# Editing a minibinder against a PadR-type regulator

The target is a PadR N-terminal domain-containing transcription regulator from a TACK group archaeon, and its sequence may cover just one domain.

Target sequence: MREKLREVQIKLMRGLLDLVILQFLNVKPMHGYSIITSIRKNFGVYFGPSTIYPLLGVLEEKGYIKSKWDLNNDRPKKVYSLTPEGSNLLNGTEESLNHICRRLTSIGLNRIPINTYNCTPNQPEKVT

The site spans helices, strands and loops, mixing aromatic side chains and prolines with charged residues. The binder is a helical protein of 87 residues.

Starting binder: MSEELRRKIMEVLALIYAGEDEGENPILEELFERAGLKKEIEEIAAKIKEEVEDIELLDELFQRAMKIADRLEELYEEEMRKRRERQ

The predicted pose of the binder on its target:
Amino acid sequence: MREKLREVQIKLMRGLLDLVILQFLNVKPMHGYSIITSIRKNFGVYFGPSTIYPLLGVLEEKGYIKSKWDLNNDRPKKVYSLTPEGSNLLNGTEESLNHICRRLTSIGLNRIPINTYNCTPNQPEKVT
Amino acid sequence: MSEELRRKIMEVLALIYAGEDEGENPILEELFERAGLKKEIEEIAAKIKEEVEDIELLDELFQRAMKIADRLEELYEEEMRKRRERQ
Repeated sequence: MREKLREVQIKLMRGLLDLVILQFLNVKPMHGYSIITSIRKNFGVYFGPSTIYPLLGVLEEKGYIKSKWDLNNDRPKKVYSLTPEGSNLLNGTEESLNHICRRLTSIGLNRIPINTYNCTPNQPEKVT
Repeated sequence: MSEELRRKIMEVLALIYAGEDEGENPILEELFERAGLKKEIEEIAAKIKEEVEDIELLDELFQRAMKIADRLEELYEEEMRKRRERQ
């Protein structure tokens, strides 16, 4: 059971990586290492360069992020930043995710809340 | 063209090393050593330092680096699964 929930968590995170990357870059410019470690620290899942690097390339090709080589160290690394187009995509994607979550809750109308003794009239499926 | 591909390879290698540099990922470092991936990474790095200009060779090195990254990602999740089972 716990292992099945872990598998679902990883699948959900993989589908949300574009949103997560854009949100991190909405805070500040970051290099790829920081994006990878921030995902692990915030969500407890590890996605390495084989997963994250291609996504960064696609986002940049489509104009949602841009990059600049930082050559100050022995190892060159790219610093990524959000573009205005990327910020628009971030906002639209957040709205879409919120809508999907509300629709899923609506479909689950026949499900008893976890705490039936503390049900409120404003619980999503009970109030609509 | 060859310089951009060389930089891409260097970035992938740096991303693979990411946790090792800060010590925040001793699990990744341990898996990296046990799987023999460190030696393969060092071979790629050595070839890049020779200032190779052959595009086909650089593309091969890039694909090898990406495979190493993919393998490490798989090993990490398996190790975390084992650790959850040990309690």

All structures and binding outcomes here are computed, not measured. Each trial edits the parent sequence, meaning the best design so far.

## Trial 1: D70S+E73N+R81H

In binder helix 4, D70 touches target S50 and R81 touches target E3. E73 forms a salt bridge with target R14 and hydrogen bonds with target S50, T51 and the G48 backbone. Would D70S+E73N+R81H disrupt binding?

Result: Yes, predicted binding is disrupted, and no reliable pose emerges. Shorter, neutral asparagine probably cannot sustain glutamate's network, though the other edits may contribute.

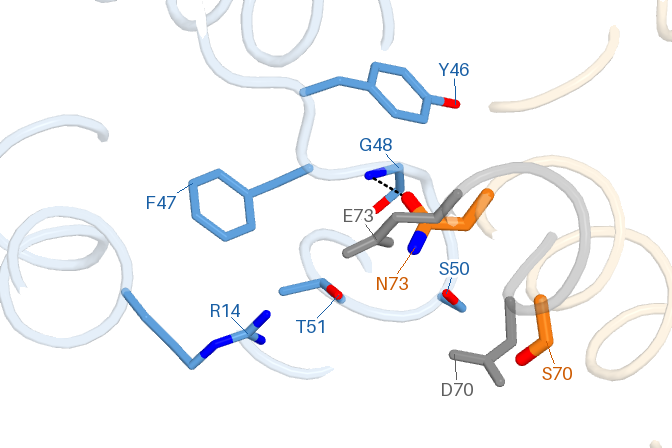
E73N and D70S near target R14, G48, S50 and T51, with old side chains gray, new ones orange and target residues blue. In every panel, a dashed line is a polar contact in that particular model; the text counts only contacts that most of the models share.

## Trial 2: M66I+L72M

In helix 4, M66 rests against target S50 and P54, while L72 grazes target Y46. Which binds more tightly, M66I+L72M or the parent sequence?

Result: The parent sequence is predicted to. The variant's placement is uncertain. Branched isoleucine may lack the reach and flexibility that methionine offers here.

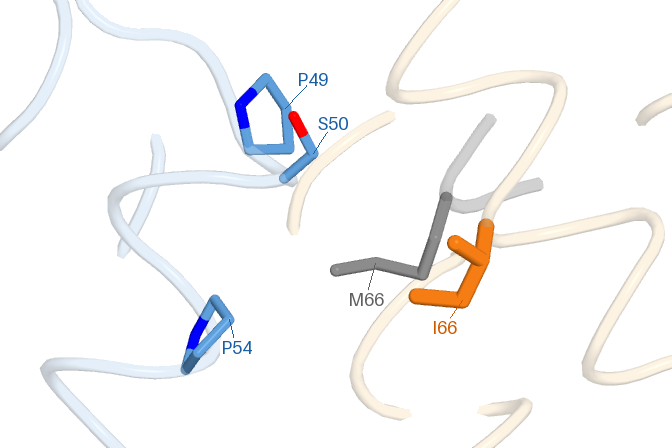
M66I beside target P49, S50 and P54.

## Trial 3: E24A+E73M

E24, in helix 1, pairs with target K41, and E73 holds its polar network around target R14. Is binding worse or better with E24A+E73M?

Result: Far worse, by prediction, with no dependable pose. Both edits remove salt bridges, and methionine, although similar in length to glutamate, is a poor hydrogen-bond partner.

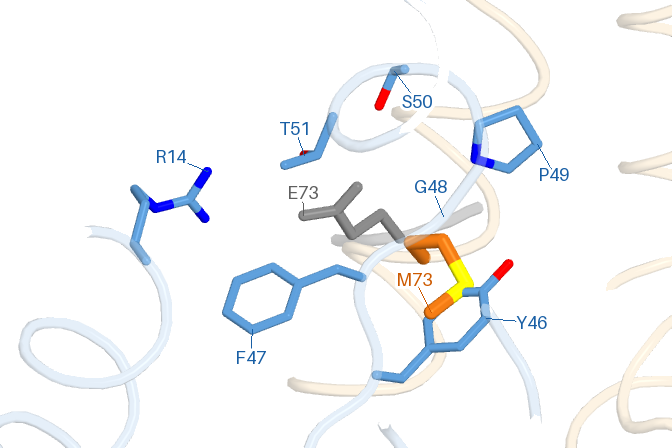
E73M, overlaid on the earlier pose, near target R14, G48, S50 and T51.

## Trial 4: I16T+A69R+R81M

I16, in helix 1, brushes target P49. In helix 4, A69 sits against target P49 and S50, and R81 meets target E3. Does I16T+A69R+R81M sacrifice binding strength?

Result: Yes, much of the predicted strength is sacrificed, and the variant cannot be placed reliably. Arginine may be too large for the space alanine occupies.

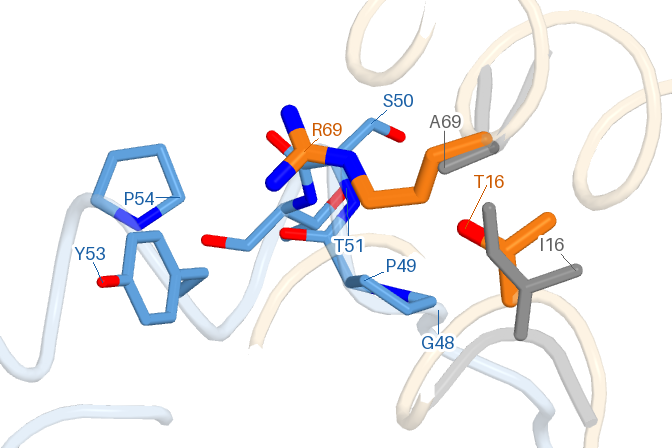
A69R and I16T, overlaid on the earlier pose, near target P49, S50 and Y53.

## Trial 5: L15M+M66E

L15, in helix 1, nestles among target G32, Y33, I36, P49 and Y53. M66 covers target S50 and P54. Would L15M+M66E disrupt binding?

Result: Yes, modelled binding is severely disrupted, leaving no trustworthy pose. Methionine may fit leucine's site poorly, and glutamate would put a charge against a proline ring.

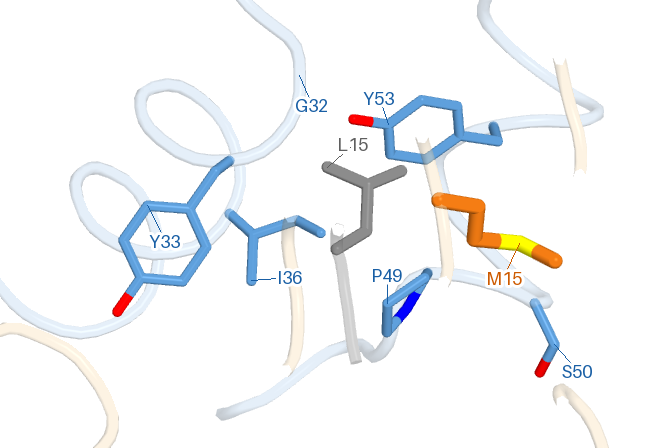
L15M among target Y33, I36, P49 and Y53.

## Trial 6: A18V+G19L+R84E

In helix 1, A18 contacts target Y33 and G19 skims it. R84, in helix 4, pairs with target E3 but lies near the like charge of target R6. Which binds more tightly, A18V+G19L+R84E or the parent sequence?

Result: The variant, by a large predicted margin, so it becomes the parent sequence. V18 keeps the Y33 contact, L19 grazes target P49, and E84 forms a salt bridge with R6. The pose shifts: binder M10 and A14 gain target W69, and binder Y17 gains target P76, while binder E11 and V12 lose target Y53.

Relieved repulsion may help, as may replacing a flexible glycine with helix-favoring leucine. No single edit can be credited.

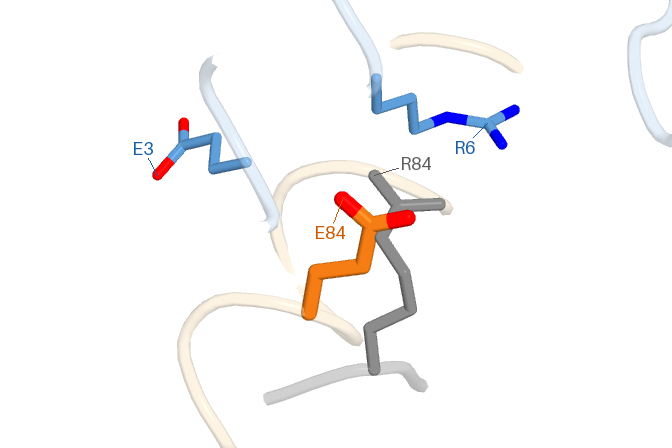
R84E beside target E3 and R6.

## Trial 7: L13F+L15I

In helix 1, L13 lightly touches target P76, and L15 now lies against target P49 and Y53. Is binding worse or better with L13F+L15I?

Result: Far worse, as modelled. F13 has no lasting contact, and I15 keeps only Y53. A few contacts appear elsewhere, but binder E11 and A14 lose target W69, and binder Y17 loses target P76. The altered shapes seem to unseat helix 1.

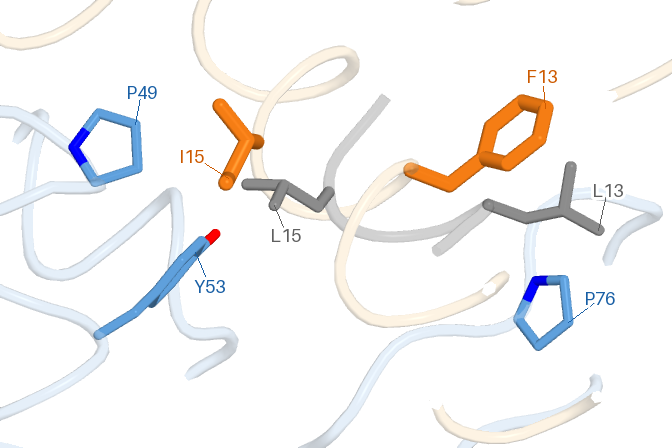
L15I and L13F with target P49, Y53 and P76.

## Trial 8: E29D+F62Y

Neither E29, in helix 2, nor F62, in helix 4, consistently touches the target in the current pose. Does E29D+F62Y sacrifice binding strength?

Result: No, predicted strength improves, and this variant becomes the parent sequence. D29 stays out of contact and Y62 just reaches target Y53. So light a touch does not explain the gain.

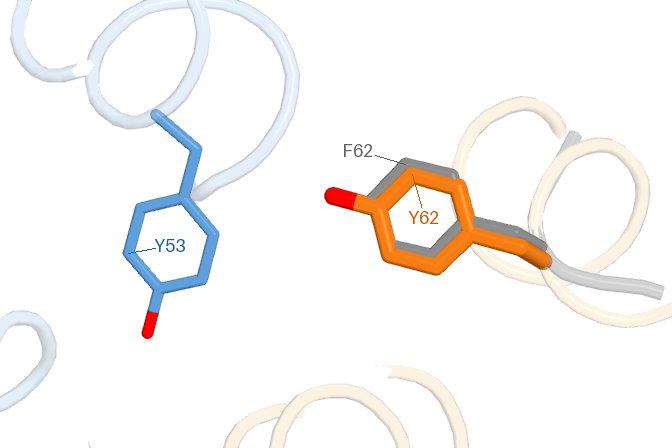
F62Y near target Y53.

## Trial 9: N25W+A69L

N25, in a binder loop, grazes target R40, and A69 remains close against target P49 and S50. Would N25W+A69L disrupt binding?

Result: Yes, predicted binding is badly disrupted, with no settled pose. Leucine and arginine differ chemically but both exceed alanine in size, suggesting crowding at position 69. The bulky tryptophan could also interfere.

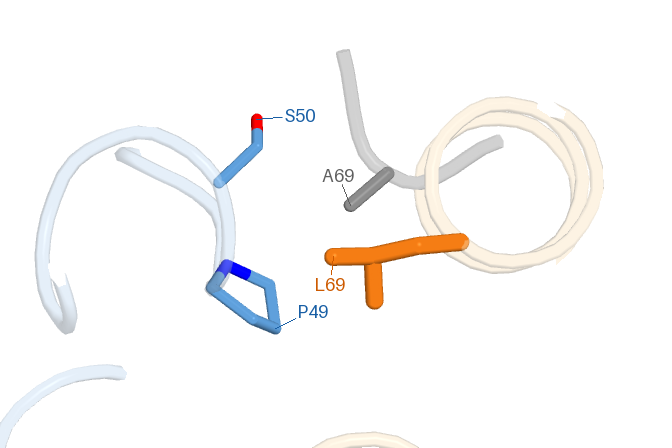
A69L beside target P49 and S50.

## Trial 10: A14E+M66E+E85R

A14, in helix 1, faces target W69. In helix 4, M66 contacts target P49, S50 and P54, and E85 sits near the like charge of target E3. Which binds more tightly, A14E+M66E+E85R or the parent sequence?

Result: The parent sequence, by far, in the prediction. The variant has no credible pose. Any charge benefit from R85 is probably outweighed by placing glutamates against largely nonpolar surfaces.

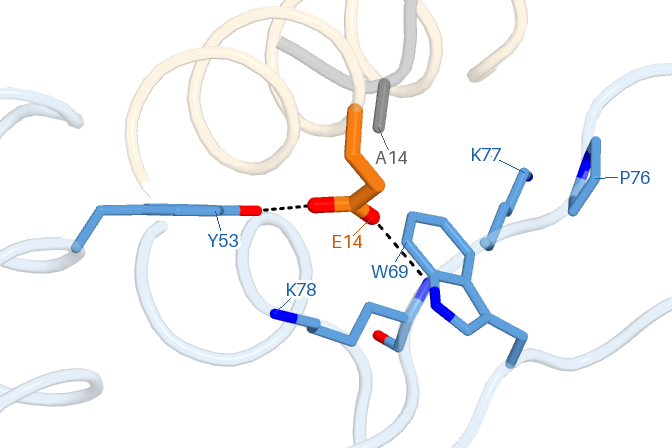
A14E near target Y53, W69, P76 and K78.

## Trial 11: E11V+L28W

E11, in helix 1, leans on target W69, and L28, in helix 2, leans on target Y46. Is binding worse or better with E11V+L28W?

Result: Predicted binding is far worse, and the arrangement is unresolved. Valine shortens one side chain and tryptophan enlarges the other, so either could spoil the fit against these rings.

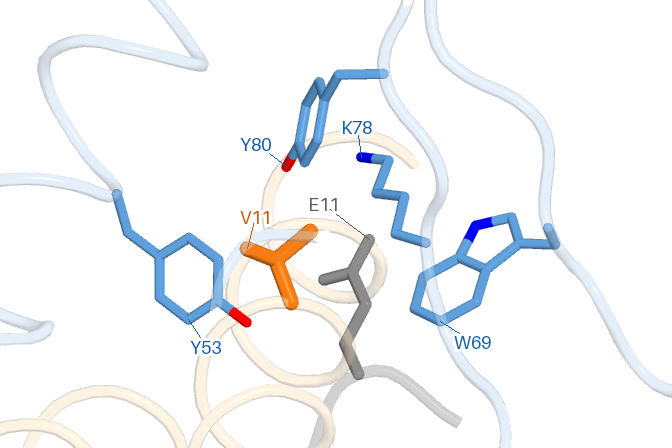
E11V near target Y53, W69, K78 and Y80.

## Trial 12: L15Y+M66W+E77I

L15 and M66 flank target P49, also reaching target Y53 and P54, respectively. E77, in helix 4, has no persistent contact. Does L15Y+M66W+E77I sacrifice binding strength?

Result: Yes, computed strength falls sharply, and no reliable pose is found. Together with the earlier substitutions at 15 and 66, this suggests that the patch needs particular shapes as well as nonpolar character.

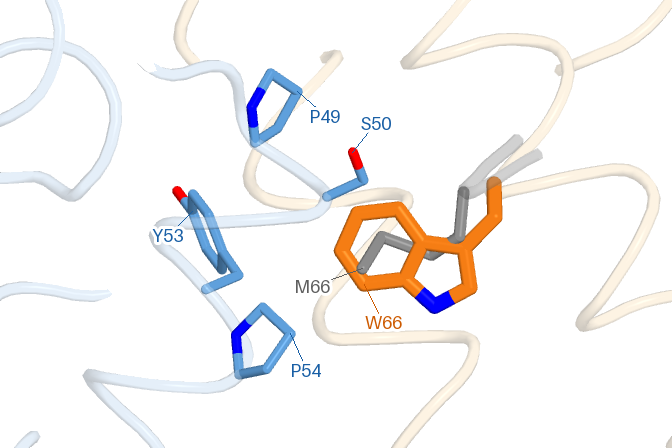
M66W beside target P49, S50, Y53 and P54.

## Trial 13: E30D+E51G+A65L

E30 in helix 2, E51 in a loop and A65 in helix 4 make no regular contact with the target. Would E30D+E51G+A65L disrupt binding?

Result: No, predicted binding looks undisturbed. The new residues also stay clear of the target, which probably explains the tolerance. The parent sequence is retained.

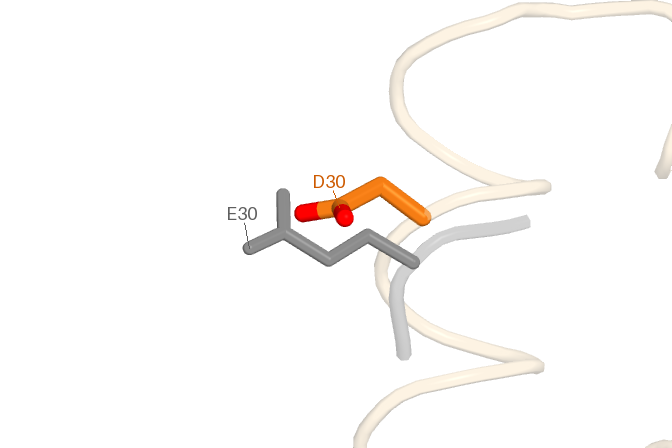
E30D, with no target residue near enough to draw.

## Trial 14: A14S+N25D+L28E

A14 contacts target W69, N25 brushes target R40, and L28 rests on target Y46. Which binds more tightly, A14S+N25D+L28E or the parent sequence?

Result: The parent sequence is predicted to. S14 keeps W69 and hydrogen-bonds to the target's P76 backbone. D25 and E28 both form salt bridges with R40, and E28 hydrogen-bonds to target Y33 and Y46. However, binder D21 loses Y33, and binder E22 loses its own bridge to R40. The new polar contacts apparently displace existing ones, and may not repay the cost of shedding water.

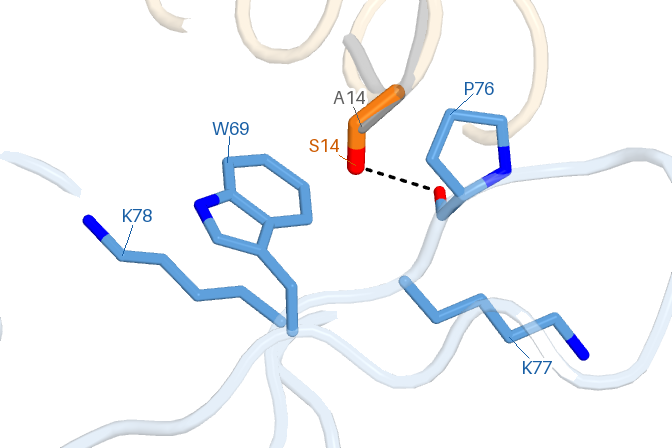
A14S beside target W69 and P76.

## Trial 15: M10L+Y76D+R81E

M10, in helix 1, spans target W69, L71 and P76. In helix 4, Y76 lies against target Y46, and R81 skims target E3 and E7. Is binding worse or better with M10L+Y76D+R81E?

Result: Much worse, by prediction, with no convincing pose. Leucine has less reach than methionine, aspartate removes an aromatic contact, and E81 may repel the target's glutamates. Their shares cannot be separated.

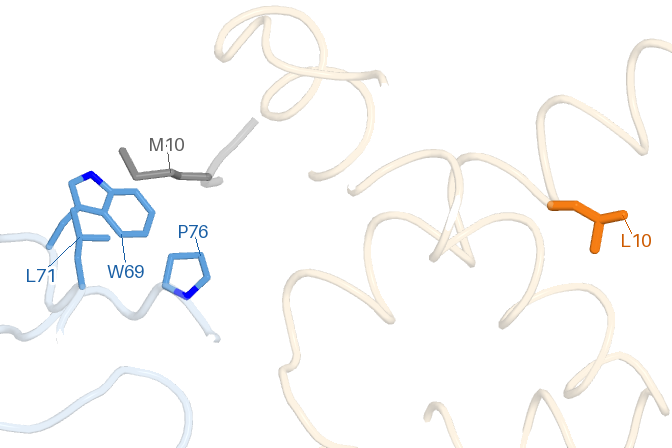
M10L, overlaid on the earlier pose, near target W69, L71 and P76.

## Trial 16: L19Y+D21V+E73H

In helix 1, L19 grazes target P49, while D21 has a backbone hydrogen bond with target Y33 and a salt bridge with target R75. E73 still links target R14, G48, S50 and T51. Does L19Y+D21V+E73H sacrifice binding strength?

Result: Yes, the predicted loss is large, and the pose is uncertain. Two carboxylates that pair with arginines are removed. Like asparagine and methionine, histidine lacks the negative charge that position 73 seems to need.

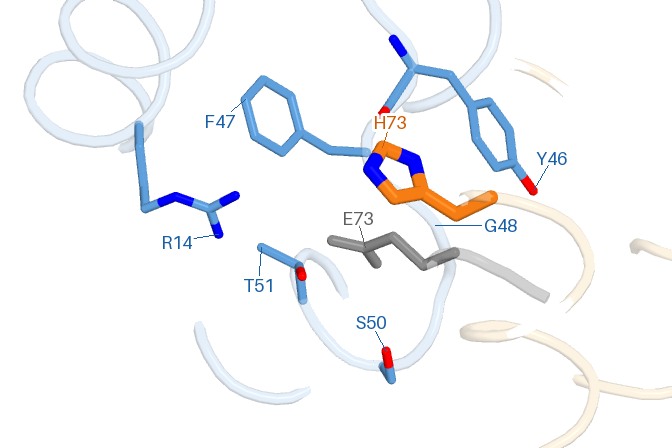
E73H near target R14, G48, S50 and T51.

## The best design

The best design comes from trial 8 and carries A18V+G19L+E29D+F62Y+R84E. It is predicted to bind far better than the start, with a confidently modelled interface.

Final binder: MSEELRRKIMEVLALIYVLEDEGENPILDELFERAGLKKEIEEIAAKIKEEVEDIELLDELYQRAMKIADRLEELYEEEMRKREERQ

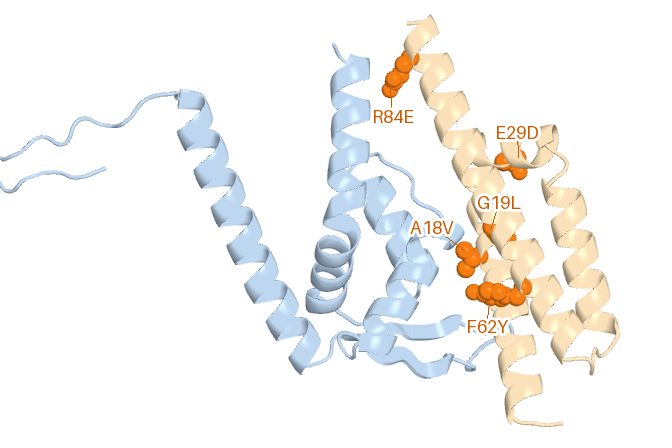
The final complex, with the target pale blue, the binder pale orange and side chains changed from the start as orange spheres.

## What the target wants

Because every trial combines edits, preferences at single positions are inferences.

The predictions favor a closely fitted patch around target P49, S50, Y53 and P54, supplied by binder L15, M66 and a small A69. Beside it, they favor glutamate at binder 73, pairing with target R14 and hydrogen-bonding to target G48, S50 and T51.

Along helix 1, the favored pose sets binder M10, E11 and A14 against target W69, binder Y17 against target P76, and binder V18 against target Y33. Binder L28 and Y76 cover target Y46. Acidic residues meet the surrounding arginines: binder E20 and D21 with target R75, binder E22 with target R40, and binder E84 with target R6.

The predictions disfavor designs that enlarge binder position 69, reshape 15 or 66, neutralize 73, or put charge on nonpolar contacts. Extra polar contacts that displace existing ones bring no predicted gain, while positions away from the target appear more forgiving.